A binder for this site on the SpoIIAA-like protein from Cytophagales faces a mixed chemical problem. The mostly helical surface presents leucines and aromatic rings among several carboxylates and an arginine, so the antibody Fv must cover nonpolar side chains without stranding the charges beside them.

Target sequence: MKNELKDQEGKVFFTLEYLQDKGIFYAAWFGSYLSVEQVKQGALLFLDEIASHSTSKLMNDNRQLEGVWDEANEWLATEWMPAVIVRGLKKFAHIYSPDLYARLSAEFMQDNSQQFPEGFDLRLFDNQEDAEKWLLSED

Starting Fv: VH: QITLKESGPTLVKPTQTLTLTCTVSGFSLTRYSVNWIRQPPGKALEWLGVIFRDDDKKYNAAFMSRLTITKDNSKNQVVLTMNNMDPVDTATYYCARISLNEHGFGLDYWGQGTLVTVSS VL: DIQMTQSPSSLSASVGDRVTITCKASQDIYTRLAWYQQKPGKAPKLLIYDASYRATGVPDRFSGSGYGTDFTFTISSLQPEDIATYFCQQINSLPITFGQGTKLEIK

All structures and binding outcomes here are computed, not measured. Binder residues carry HC or LC for the heavy or light chain, and unprefixed residues are the target's. Numbering is sequential along each chain rather than by an antibody scheme.

With LC R32Y in CDR-L1, the binder is predicted to match the starting design. LC Arg32 lies against Tyr33 and Tyr101, hydrogen-bonds to Tyr33 and pairs with Asp99. The variant cannot be placed reliably, so whether tyrosine replaces those contacts is unknown. The arginine stays.

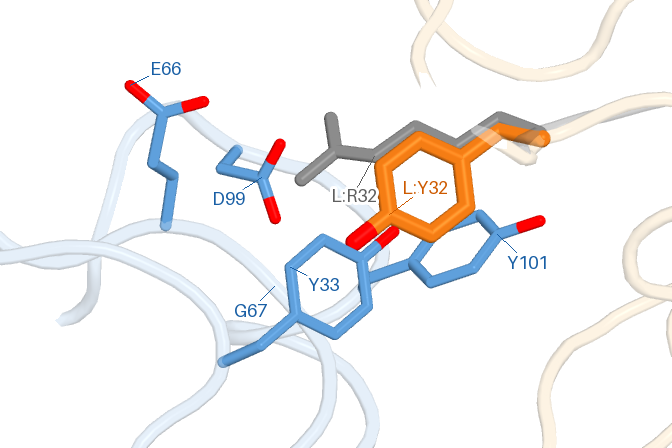
LC R32Y laid onto the earlier pose, with the old side chain gray, the new one orange, and target residues including Tyr33, Asp99 and Tyr101 blue. Only one of the repeated predictions is pictured each time, with dashes for its possible hydrogen bonds; some don't hold up in repeat predictions, and the text doesn't count them.

The computed verdict on HC Y32I in CDR-H1 is improved binding, making it the best design so far. Neither side chain holds a steady contact with the target. An effect on loop shape is possible, but the contacts do not explain the gain.

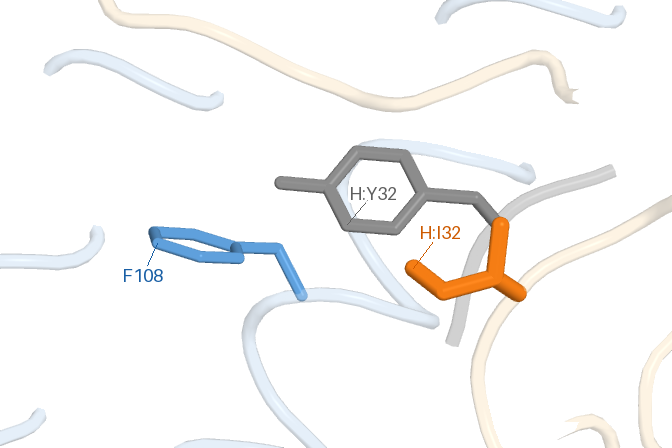
HC Y32I, shown with Phe108.

Combining HC F52Y in CDR-H2 with HC G104F and HC F105L in CDR-H3 is expected to leave affinity intact. HC Tyr52 keeps the contact with Arg103 but loses Leu100, and HC Phe104 only grazes the target. HC Leu105 still covers Tyr101 and Leu104, adding Leu100 and a backbone hydrogen bond to Tyr101. Gains and losses may cancel, and none of the mutations is kept.

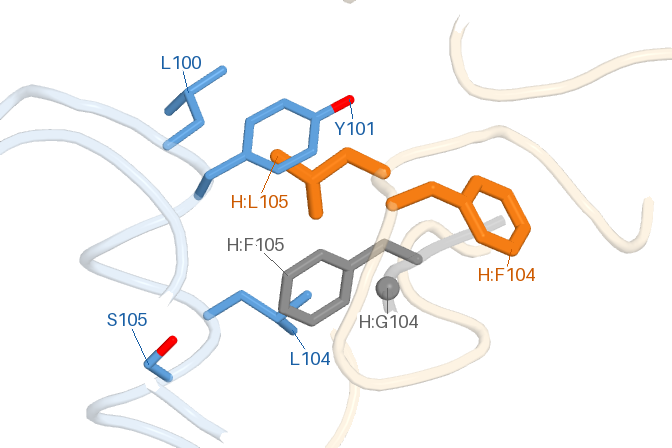
HC F105L and HC G104F, with Leu100, Tyr101, Leu104 and Ser105.

Let's talk about HC E102P in CDR-H3. It doesn't appreciably change predicted binding. Glutamate and proline both merely brush Asp70, so there is probably little interaction to gain or lose. The glutamate remains.

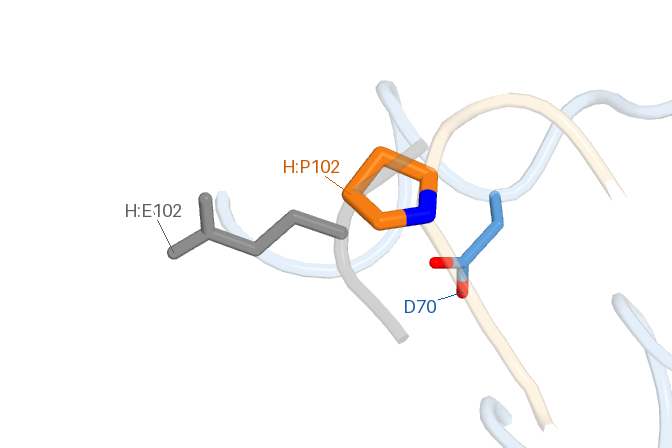
HC E102P beside Asp70.

The variant with HC R31S, HC L100K and LC R32Y is one to drop, with far worse predicted binding. It removes the arginines that pair with Asp111 from CDR-H1 and Asp99 from CDR-L1, along with the CDR-H3 leucine resting on Asp70 and Phe108. Losing those salt bridges together could be costly, but no dependable pose emerges and no single mutation can be blamed.

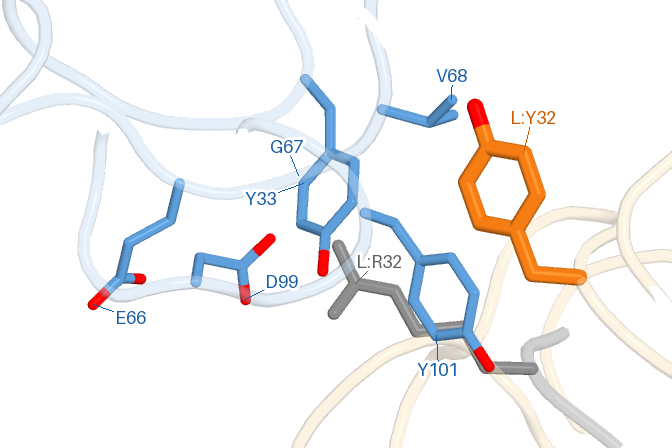
LC R32Y, with target residues including Tyr33, Asp99 and Tyr101.

With HC L100K and HC H103K installed in CDR-H3, the Fv is predicted to be a superior binder, and both carry forward. HC Lys100 preserves the leucine's packing against Asp70 and Phe108 and adds a salt bridge to Asp70. Lysine plausibly suits this boundary because it offers both a hydrocarbon stem and a charged tip. HC Lys103 skims Glu71, where histidine had no stable contact, and HC Phe105 gains Phe108. The credit belongs to the pair.

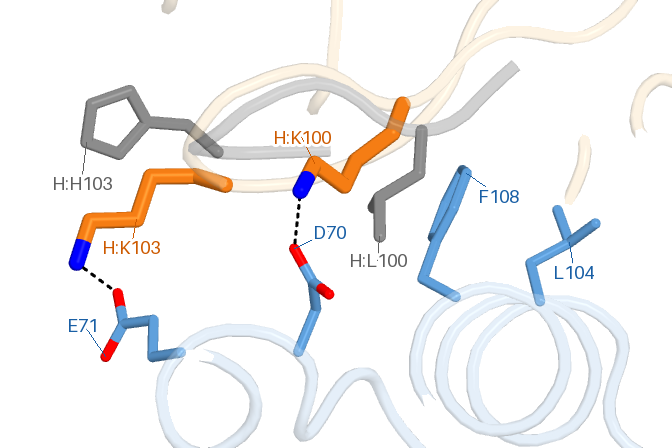
HC L100K and HC H103K, with Asp70, Glu71, Leu104 and Phe108.

With HC F52Y and LC R32N in place, the modelled binder falls far below the best design so far, and both are discarded. HC Phe52 had covered Leu100 and Arg103, while LC Arg32 engaged Tyr33, Asp99 and Tyr101. The new arrangement is too uncertain to read. Since HC F52Y appeared in a neutral combination earlier, I suspect that asparagine is too small to cover the target's tyrosines, though this variant does not isolate it.

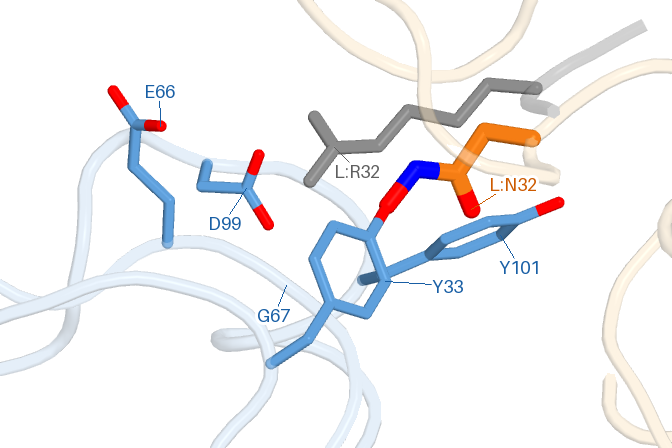
LC R32N, with target residues including Tyr33, Asp99 and Tyr101.

For HC G104A in CDR-H3, the computed verdict is essentially unchanged binding. Glycine's faint touch on Tyr101 disappears, alanine finds no lasting partner, and neighbouring HC Phe105 picks up Asp70. The methyl group seems tolerated but unproductive, and glycine stays.

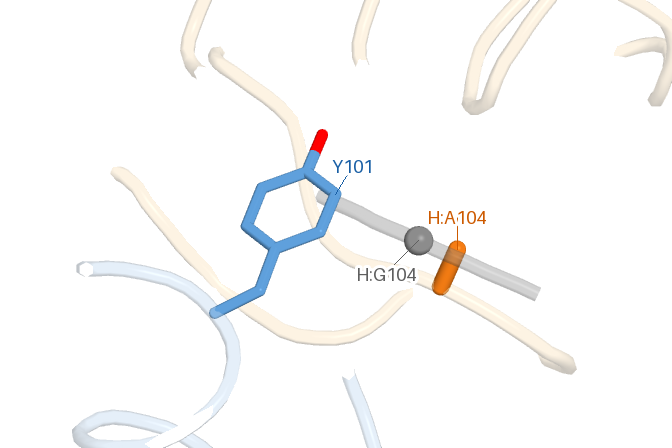
HC G104A near Tyr101.

LC R32H together with LC N92K in CDR-L3 is expected to raise affinity, and the pair joins the best design so far. LC His32 gives up the Asp99 salt bridge, but its polar ring retains the Tyr33 hydrogen bond and the packing against Tyr33 and Tyr101. Where asparagine just reached Asp99, LC Lys92 lightly touches Tyr33, Asp99, Leu100 and Tyr101. The lysine may replace the positive charge lost near Asp99, although such light contacts leave that uncertain.

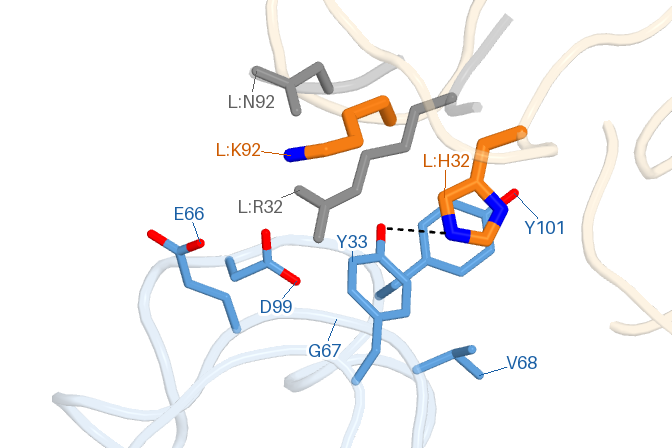
LC R32H and LC N92K, with target residues including Tyr33, Asp99 and Tyr101.

Now consider HC D54F in CDR-H2 with LC I91Q in CDR-L3. The pair badly hurts predicted binding and is not kept. HC Asp54 had a salt bridge to Arg103 and a hydrogen bond to Tyr96, whereas phenylalanine can make neither and rests on Leu124. LC Gln91 still lies against Tyr101 and adds a backbone hydrogen bond to it. However, HC Asp56 stops packing against Arg103, and LC His32 loses its Tyr33 hydrogen bond and Tyr101 packing, suggesting that both chains are unsettled.

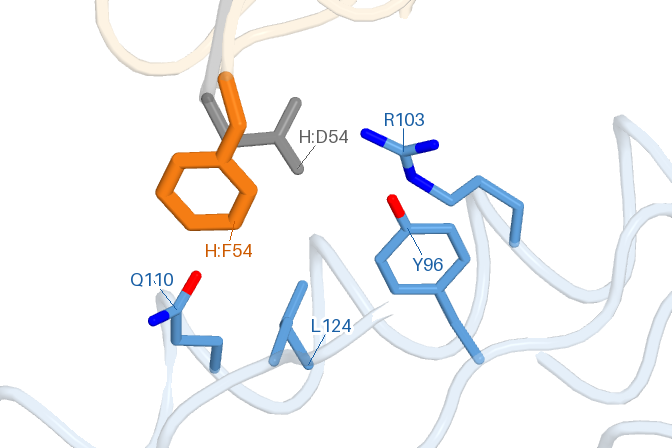
HC D54F, with Tyr96, Arg103, Gln110 and Leu124.

The HC R31H, HC R53L and LC L94R variant is a discard, predicted to bind far worse. HC Arg31 was only grazing the target at this stage, but HC Arg53 in CDR-H2 paired with Glu107 and Asp111 and hydrogen-bonded to Gln110 and the Glu107 backbone. A leucine side chain cannot do that. In CDR-L3, LC Arg94 also puts a charge where leucine met Leu100. Either mismatch could matter, and there is no trustworthy pose to distinguish them.

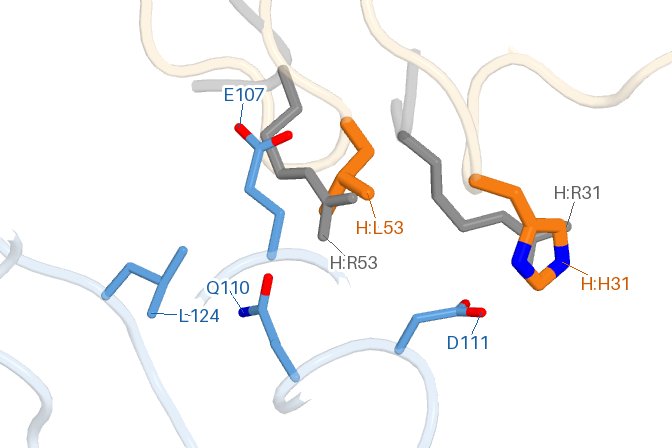
HC R53L and HC R31H, with Glu107, Gln110, Asp111 and Leu124.

With HC I32H, HC S33N and HC E102P installed, the Fv is expected to prove a better binder, and all are retained. In CDR-H1, HC His32 makes no steady contact, like the isoleucine before it, while HC Asn33 reaches Glu107 with a hydrogen bond that the shorter serine lacked. HC Pro102 settles against Phe108. Nearby, HC Lys100 trades Asp70 packing for an Asp111 salt bridge, and HC Arg53 loses its bridge to Glu107. The new hydrogen bond is an attractive explanation, but it is not tested alone.

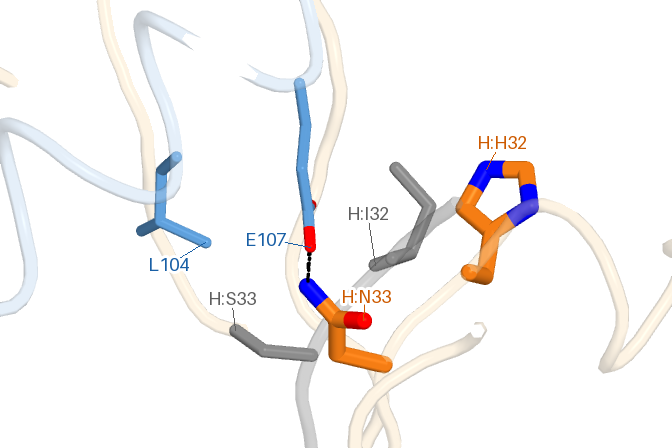
HC S33N and HC I32H, with Leu104 and Glu107.

With LC H32R and LC K92R in place, the binder is predicted to underperform the best design so far by a wide margin. LC Lys92 had by now formed a salt bridge to Asp99 and backbone-to-backbone hydrogen bonds with Leu100 and Tyr101. LC Arg92 instead pairs with Glu66, while LC Arg32 lies against Tyr33, Val68 and Tyr101 without histidine's hydrogen bond. Arginine served at LC position 32 earlier, so the trouble may lie with LC Arg92 or with crowding the arginines together. Neither is kept.

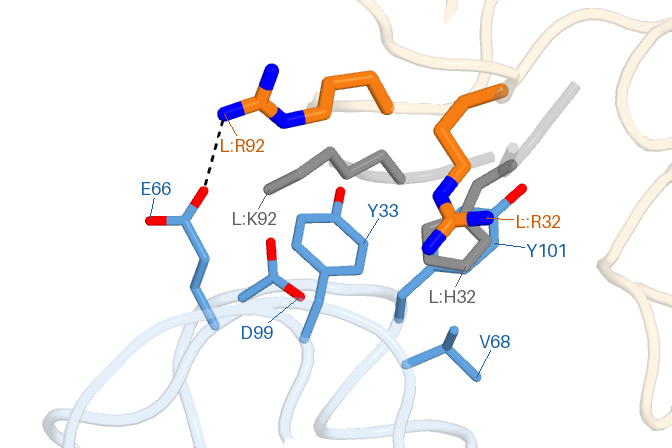
LC K92R and LC H32R, with Tyr33, Glu66, Val68, Asp99 and Tyr101.

The computed verdict on the reversion HC P102E is about the same binding, so proline stays. Glutamate leans on Phe108 just as proline does. This suggests that the earlier gain came from the CDR-H1 mutations rather than the proline that accompanied them.

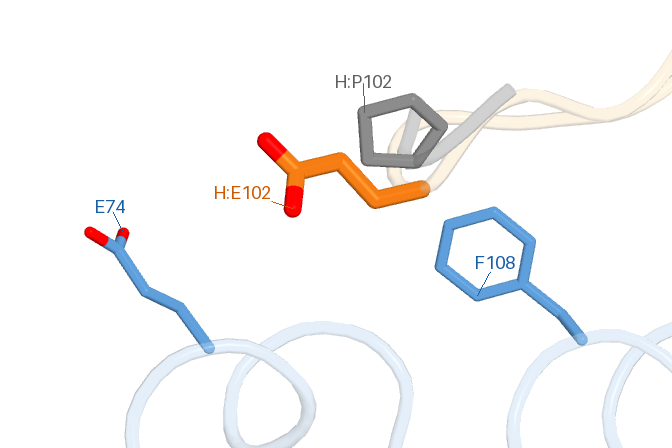
HC P102E, with Glu74 and Phe108.

The best design overall carries HC Y32H, S33N, L100K, E102P and H103K, plus LC R32H and N92K. It is predicted to bind far better than the start, with a confidently modelled interface.

Final Fv: VH: QITLKESGPTLVKPTQTLTLTCTVSGFSLTRHNVNWIRQPPGKALEWLGVIFRDDDKKYNAAFMSRLTITKDNSKNQVVLTMNNMDPVDTATYYCARISKNPKGFGLDYWGQGTLVTVSS VL: DIQMTQSPSSLSASVGDRVTITCKASQDIYTHLAWYQQKPGKAPKLLIYDASYRATGVPDRFSGSGYGTDFTFTISSLQPEDIATYFCQQIKSLPITFGQGTKLEIK

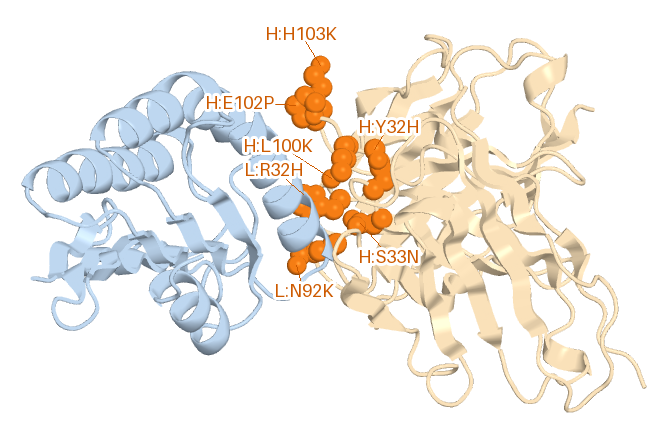
The whole final complex, with the target pale blue, the binder pale orange, and side chains that differ from the start as orange spheres.

The predictions favor a nonpolar centre bordered by matched charges. HC Phe52, HC Ile98, HC Phe105, LC Ile91, LC Leu94 and LC Ile96 together cover Leu100, Tyr101 and Leu104. Arg103 takes carboxylates from HC Asp54 and HC Asp56. The acidic patch at Glu107 and Asp111 takes long cations from HC Arg31, HC Arg53 and HC Lys100, plus a hydrogen bond from HC Asn33. Around Tyr33 and Asp99, the preferred pairing is a hydrogen-bonding ring, LC His32, with LC Lys92.

HC positions 102 and 104 offer little predicted gain from the substitutions tried. The large predicted losses all come from combined mutations, so the cautions are inferences: avoid hydrophobic replacements for HC Arg53 or HC Asp54, polar or charged ones for LC Ile91 or LC Leu94, small side chains at HC position 31 or LC position 32, and arginines at LC positions 32 and 92 together.